# A nanobody against an ABC transporter C-terminal domain-containing protein

The target was an ABC transporter C-terminal domain-containing protein from Tepidimonas sp.

Target sequence: TPSHPATDASAALPTPQRRLGYKERRELEALPGRIEALEAEQRTIEAELGNGTLYGRDPQRAQALAERHAAIEVALMEALERWEALDGWAREESRGSR

Starting nanobody, numbered sequentially along the chain: QVQLQESGGGLVQAGGSLRLSCAASGSISGFLKLGWYRQAPGKEREQVAGIISSGGTKYADSVKGRFTISRDNDTVYLQMNSLKPEDTAVYYCAAILRKSEDTPARYAYWGQGTQVTVSS

Predicted complex (target, then binder):
Amino acid sequence: TPSHPATDASAALPTPQRRLGYKERRELEALPGRIEALEAEQRTIEAELGNGTLYGRDPQRAQALAERHAAIEVALMEALERWEALDGWAREESRGSR
Amino acid sequence: QVQLQESGGGLVQAGGSLRLSCAASGSISGFLKLGWYRQAPGKEREQVAGIISSGGTKYADSVKGRFTISRDNDTVYLQMNSLKPEDTAVYYCAAILRKSEDTPARYAYWGQGTQVTVSS
């Protein structure tokens, strides 16, 4: 796995040797479950919107679901970004976990 | 195990365009997230573009409107237009994949990086 930038010309610029604090470690442990829950809710919304009749039958509910779906996409992106960062630090801290 | 390999970097004048490609050695159809990151000398690595499995995308403010992430099968692309000297960096492709029998131990995979240099 690449553990450092190939062209970092600053030489010896550390790959971050970030140590996870207690709060960050608990966050890393919680992220997979949060992501699974968000994906499950997203699939439920997609199913309800996917047959196409809700916009005619109940347009306010359809709009609310579309807004919630967009919010879930933002939350998923943020959670996955955070997971990448924390997981990378956790593996570097352990010095053998990959 | 999936391996990621970037290509398409190089030297370009300001205002120019480049298209980066990231070839995966295996399937990425089970991805949770695909992204492009960059790291300039003396700076921390930053995400410039990401896409999640549902199709949602996100771009760093500094590249919004100029860069576009996309995927075709097992290749991820970054179209970079209107390049500026401050875009000079090593660019990395990254993927988070769902756990499966084929990807049991690792959720995040990173490429080796490709240099993009934008001259003024």

All structures and outcomes described here were computed, and none was measured experimentally.

## CDR1 and the flanks of CDR3

The L32K/A105V variant ranked about level with the starting design, which remained the template. In CDR1, Leu32 had rested against the target's Leu80, whereas lysine only grazed Leu80 and Glu39. Position 105 in CDR3 made no lasting contact either way. The nanobody shifted, losing polar links to the target's Glu81 and Glu39, while its Glu44 gained a perhaps compensating salt bridge to the target's Arg18.

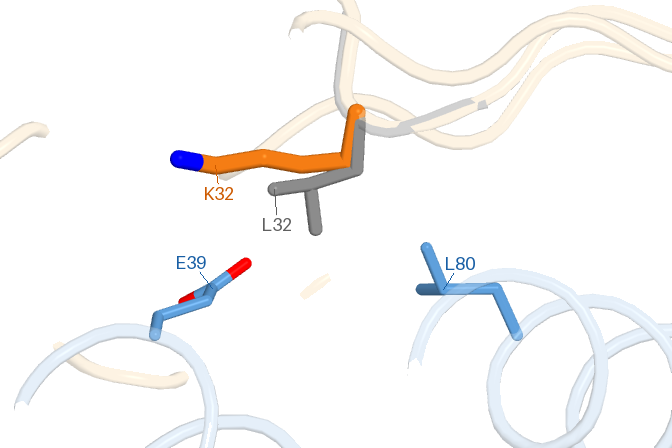
L32K near the target's Glu39 and Leu80, with the old binder overlaid on the new pose; the old side chain is gray, the new one orange and target residues blue. These views use one predicted model apiece and draw its polar contacts as dashes; a bond that most other predictions lack is treated as absent in the text.

I96F, in CDR3, ranked better and became the template. Ile96 had lain against the target's Leu80 and Glu84, yet the phenylalanine found no steady partner in the shifted pose. The contacts did not explain the gain.

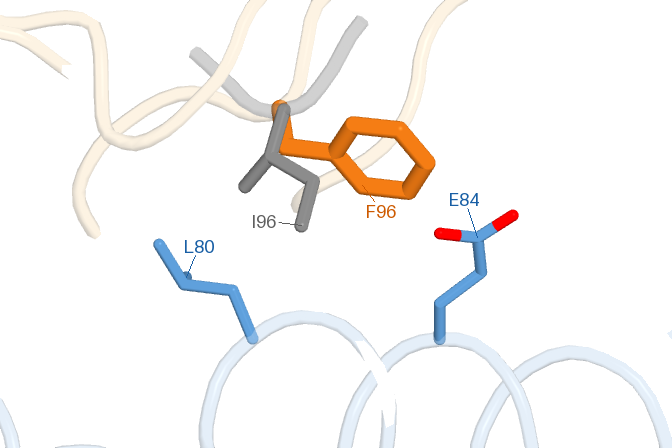
I96F with the target's Leu80 and Glu84.

A108L, further along CDR3, was predicted to bind far more weakly and was dropped. Unlike the alanine, leucine reached the target's Glu84, but the pose moved. Although the nanobody's Gln47 settled against Glu81, its Leu32 left the target's Leu80 and its Ile52 left Leu76. Giving up that hydrophobic packing was probably a poor trade.

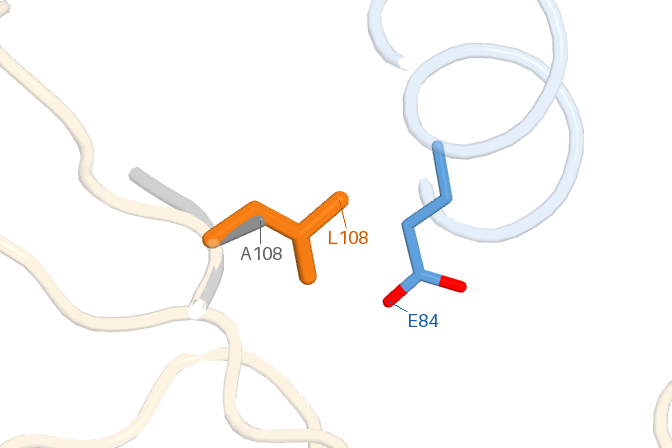
A108L beside the target's Glu84, with the old binder overlaid on the new pose.

## CDR2 and CDR1 along the target's helices

With I52T the design ranked far worse, and no reliable binding arrangement emerged. Ile52 in CDR2 had covered the target's Glu73, Leu76 and Met77. Threonine keeps the branched shape but is smaller and carries a hydroxyl, which presumably suited this largely greasy patch poorly.

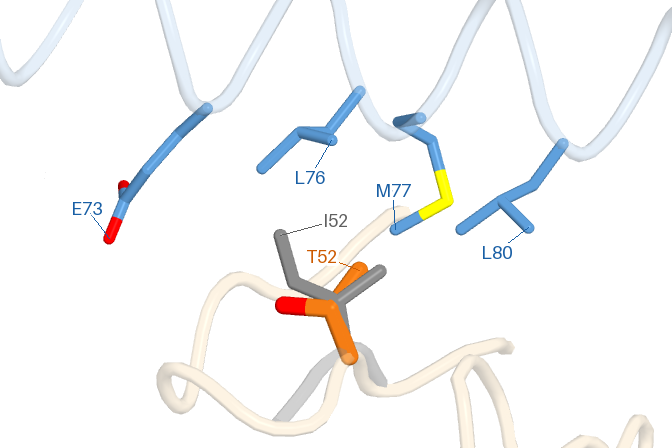
I52T, overlaid on the earlier pose, with the target's Glu73, Leu76, Met77 and Leu80.

L32G/G56S also ranked far below the template and could not be placed with confidence. Glycine removed the CDR1 side chain that now touched the target's Leu80 and Trp83. Serine added bulk in CDR2, where Gly56 had skimmed Glu73 and Met77 of the target. Either replacement could have been responsible.

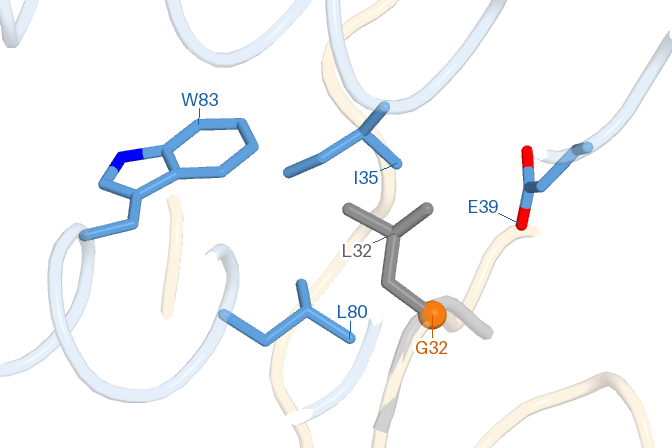
L32G, overlaid on the earlier pose, with the target's Ile35, Leu80 and Trp83.

Much weaker binding was predicted for L32F. The ring kept the leucine's contact with the target's Trp83 but exchanged Leu80 for Ile35, and as the nanobody moved, its Ile52 came off Glu73. Since a flexible lysine had been tolerated here in the starting design, rigid bulk was the likelier problem.

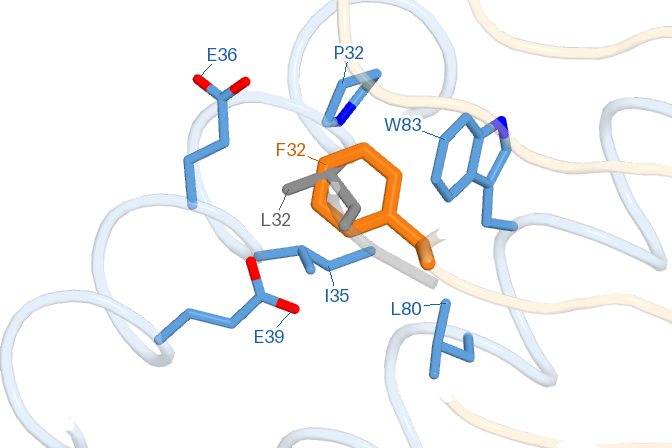
L32F among the target's Ile35, Leu80 and Trp83.

The CDR2 pair I52V/S53D ranked far worse, with no dependable pose. Valine shortened the side chain lying over the target's Leu76 and Met77, while aspartate put a negative charge where Ser53 had brushed the target's Glu39.

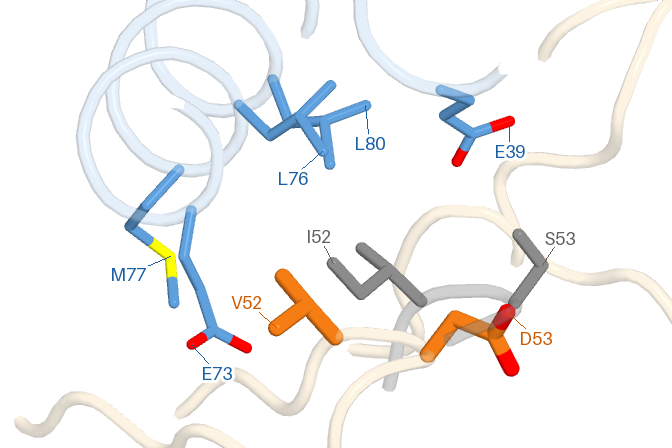
I52V/S53D with the target's Glu39, Glu73, Leu76 and Met77.

S53D alone left the ranking essentially unchanged and was not kept. The pose shifted, and the faint contact with the target's Glu39 disappeared. This pointed to valine as the main liability in the preceding pair, suggesting that position 52 needed the full reach of isoleucine.

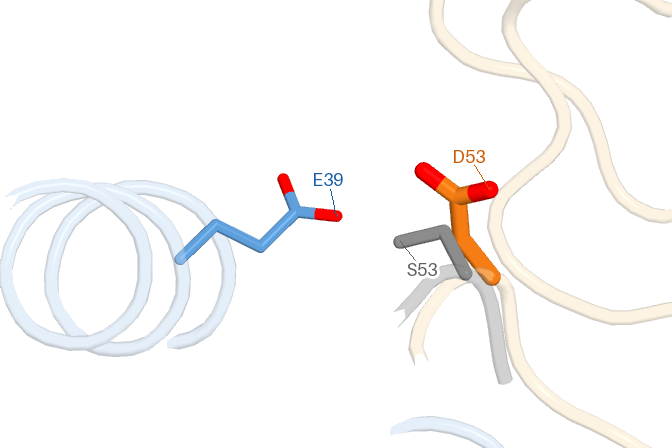
S53D and the target's Glu39.

For S54D/G56P, predicted binding was far weaker and the placement uncertain. The nanobody's Ser54 had hydrogen-bonded to the target's Glu73, which an aspartate would tend to repel. Proline at 56 restricts the backbone and lacks an amide hydrogen to donate. Their effects could not be separated.

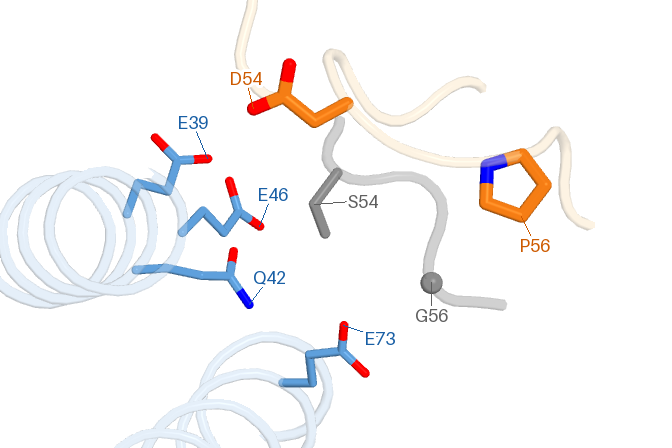
S54D/G56P with the target's Glu39, Gln42, Glu46 and Glu73.

## CDR3 and the polar contacts of CDR2

R106I was predicted to bind more tightly and became the new template. Arg106 in CDR3 had made no stable contact, but isoleucine nestled against the target's Pro32 and Trp83. Its neighbors engaged too: Pro104 met the target's Gly33 and Glu36, and Ala108 met Trp83. A compact hydrophobic side chain seemed to seat this stretch of the loop on the target.

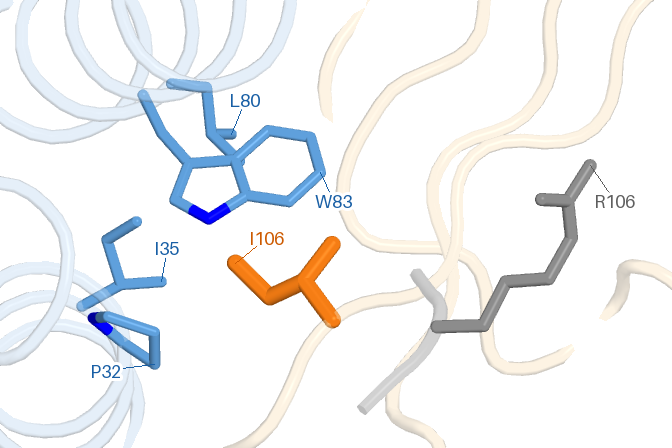
R106I with the target's Pro32, Ile35, Leu80 and Trp83, the old binder overlaid on the new pose.

S54Y ranked worse. In this template, Ser54 of CDR2 hydrogen-bonded to the target's Gln42 and Glu73. Tyrosine instead lay across Glu39, Gln42 and Glu46, and the nanobody's Pro104 lost touch with Glu36. A broad ring on a polar surface was apparently no substitute for a small, well-placed hydroxyl.

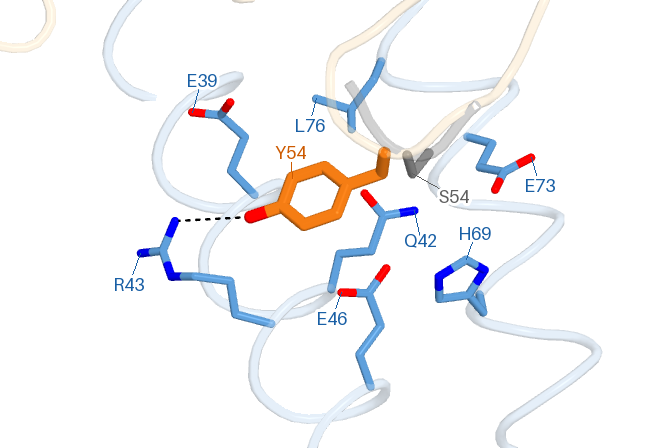
S54Y near the target's Glu39, Gln42, Glu46 and Glu73.

Weaker binding was predicted for I106Y. Tyrosine stayed on the target's Trp83 and hydrogen-bonded to Asp87, but gave up Pro32. In the shifted pose, the nanobody's Phe96 lost the contact it had by then made with Trp83, and Pro104 left Gly33 and Glu36. The new bond probably did not repay the loosened CDR3 packing.

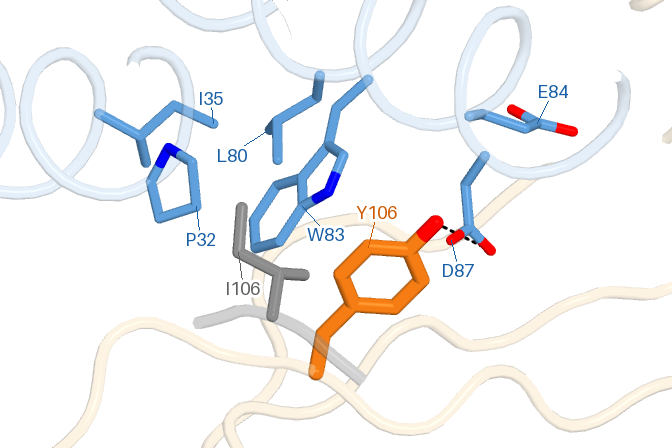
I106Y with the target's Pro32, Trp83 and Asp87.

K58Q, in CDR2, ranked below the template. Lys58 had leaned on the target's Met77 and formed a salt bridge with Glu81; neutral glutamine retained only Met77. The nanobody's Lys33 also came away from Met77, and its Ser54 lost the bond to Gln42. The positive charge likely helped hold this edge in place.

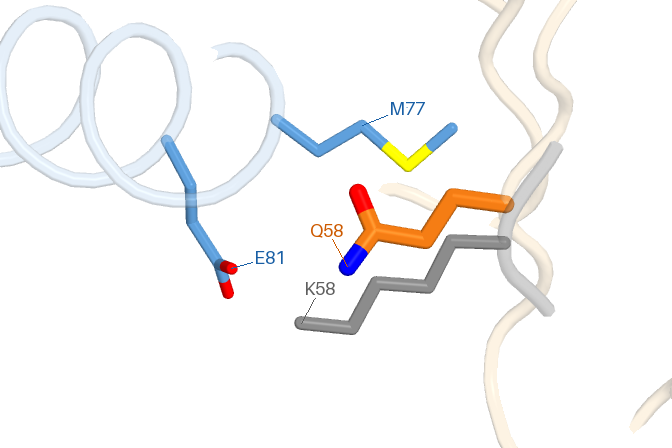
K58Q with the target's Met77 and Glu81.

## Around the target's Trp83 and acidic side chains

The CDR3 variant Y107E/A108L ranked better and took over as the template. Position 107 had no steady target contact before or after. Leu108 lay against the target's Trp83, as the alanine had, perhaps covering more of the ring, while the nanobody's Lys33 lost its salt bridge to Glu84. A108L alone had ranked far worse on an earlier template, so context evidently mattered, but neither replacement could be credited separately.

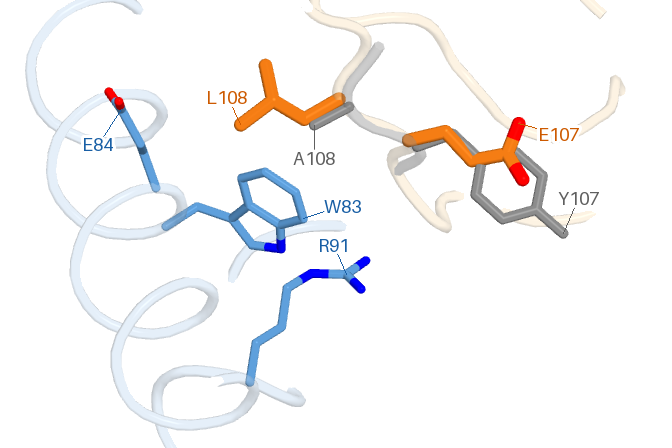
Y107E/A108L with the target's Trp83, Glu84 and Arg91.

S54E/R98N was predicted to bind more weakly. In CDR2, Glu54 touched the target's Gln42 but lost the serine's hydrogen bonds and sat close to the like-charged Glu46. In CDR3, Asn98 only grazed the target's Glu36, where arginine had paired with Glu39. The nanobody's Leu32 gained contact with Ile35, but both replacements plausibly worsened the match to an acidic surface.

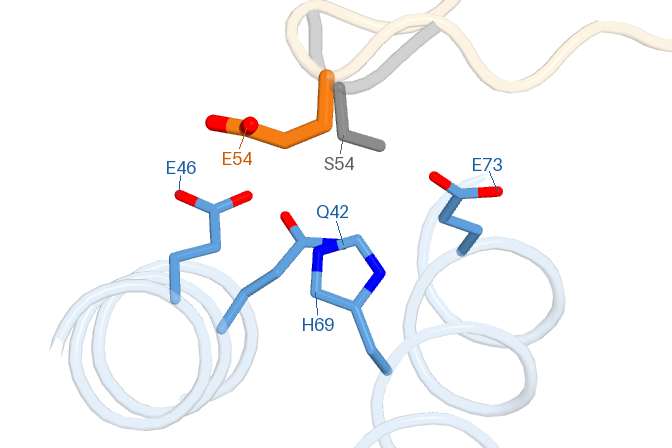
S54E near the target's Gln42, Glu46 and Glu73.

I52G/F96K ranked far worse. Glycine left only a trace of contact with the target's Met77, and the nanobody's Lys58 also slipped off that residue. Lys96 kept the phenylalanine's contacts with the target's Trp83 and Glu84, added Leu80 and formed a salt bridge to Glu84, while the nanobody's Lys33 paired with Glu81. Given the other variants at 52, the missing isoleucine was the likelier cause, though F96K was never tested alone.

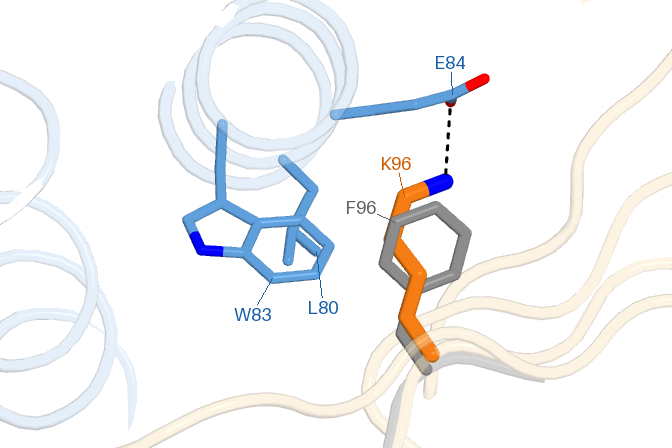
F96K with the target's Leu80, Trp83 and Glu84.

## What the target wants from a binder

The best design carried I96F/R106I/Y107E/A108L and ranked far better than the start, with a confidently predicted interface.

Final sequence: QVQLQESGGGLVQAGGSLRLSCAASGSISGFLKLGWYRQAPGKEREQVAGIISSGGTKYADSVKGRFTISRDNDTVYLQMNSLKPEDTAVYYCAAFLRKSEDTPAIELYWGQGTQVTVSS

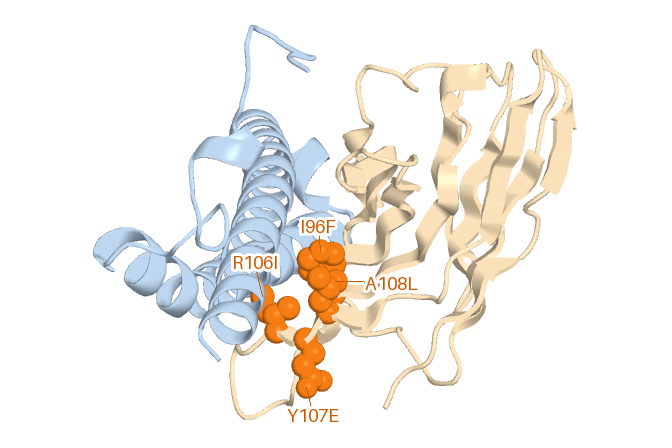
The final complex, with the target pale blue, the binder pale orange and the side chains that differ from the start as orange spheres.

The predictions favored hydrophobic side chains of the right size along the target's helices. The nanobody's Ile52 covered Leu76 and Met77, and its Leu32 and Lys33 lay on Leu80. In CDR3, Phe96, Ile106 and Leu108 gathered on the target's Trp83, with Pro104 and Ile106 reaching Pro32.

Around that core, the models favored positive charges and hydrogen-bond donors facing the target's glutamates. Lys58 paired with Glu81 and Arg98 with Glu39, while the small Ser54 bonded to Gln42 and Glu73, and the Gly56 backbone to Glu73. From the framework, Tyr37 and Gln47 bonded to Glu84 and Glu81, respectively.

The predictions argued against shrinking the nanobody's Ile52, putting aromatic rings at 32, 54 or 106, and neutralizing Lys58. Acids at 54, and replacements of Gly56 or Arg98, also looked unfavorable, although these were seen only in combinations.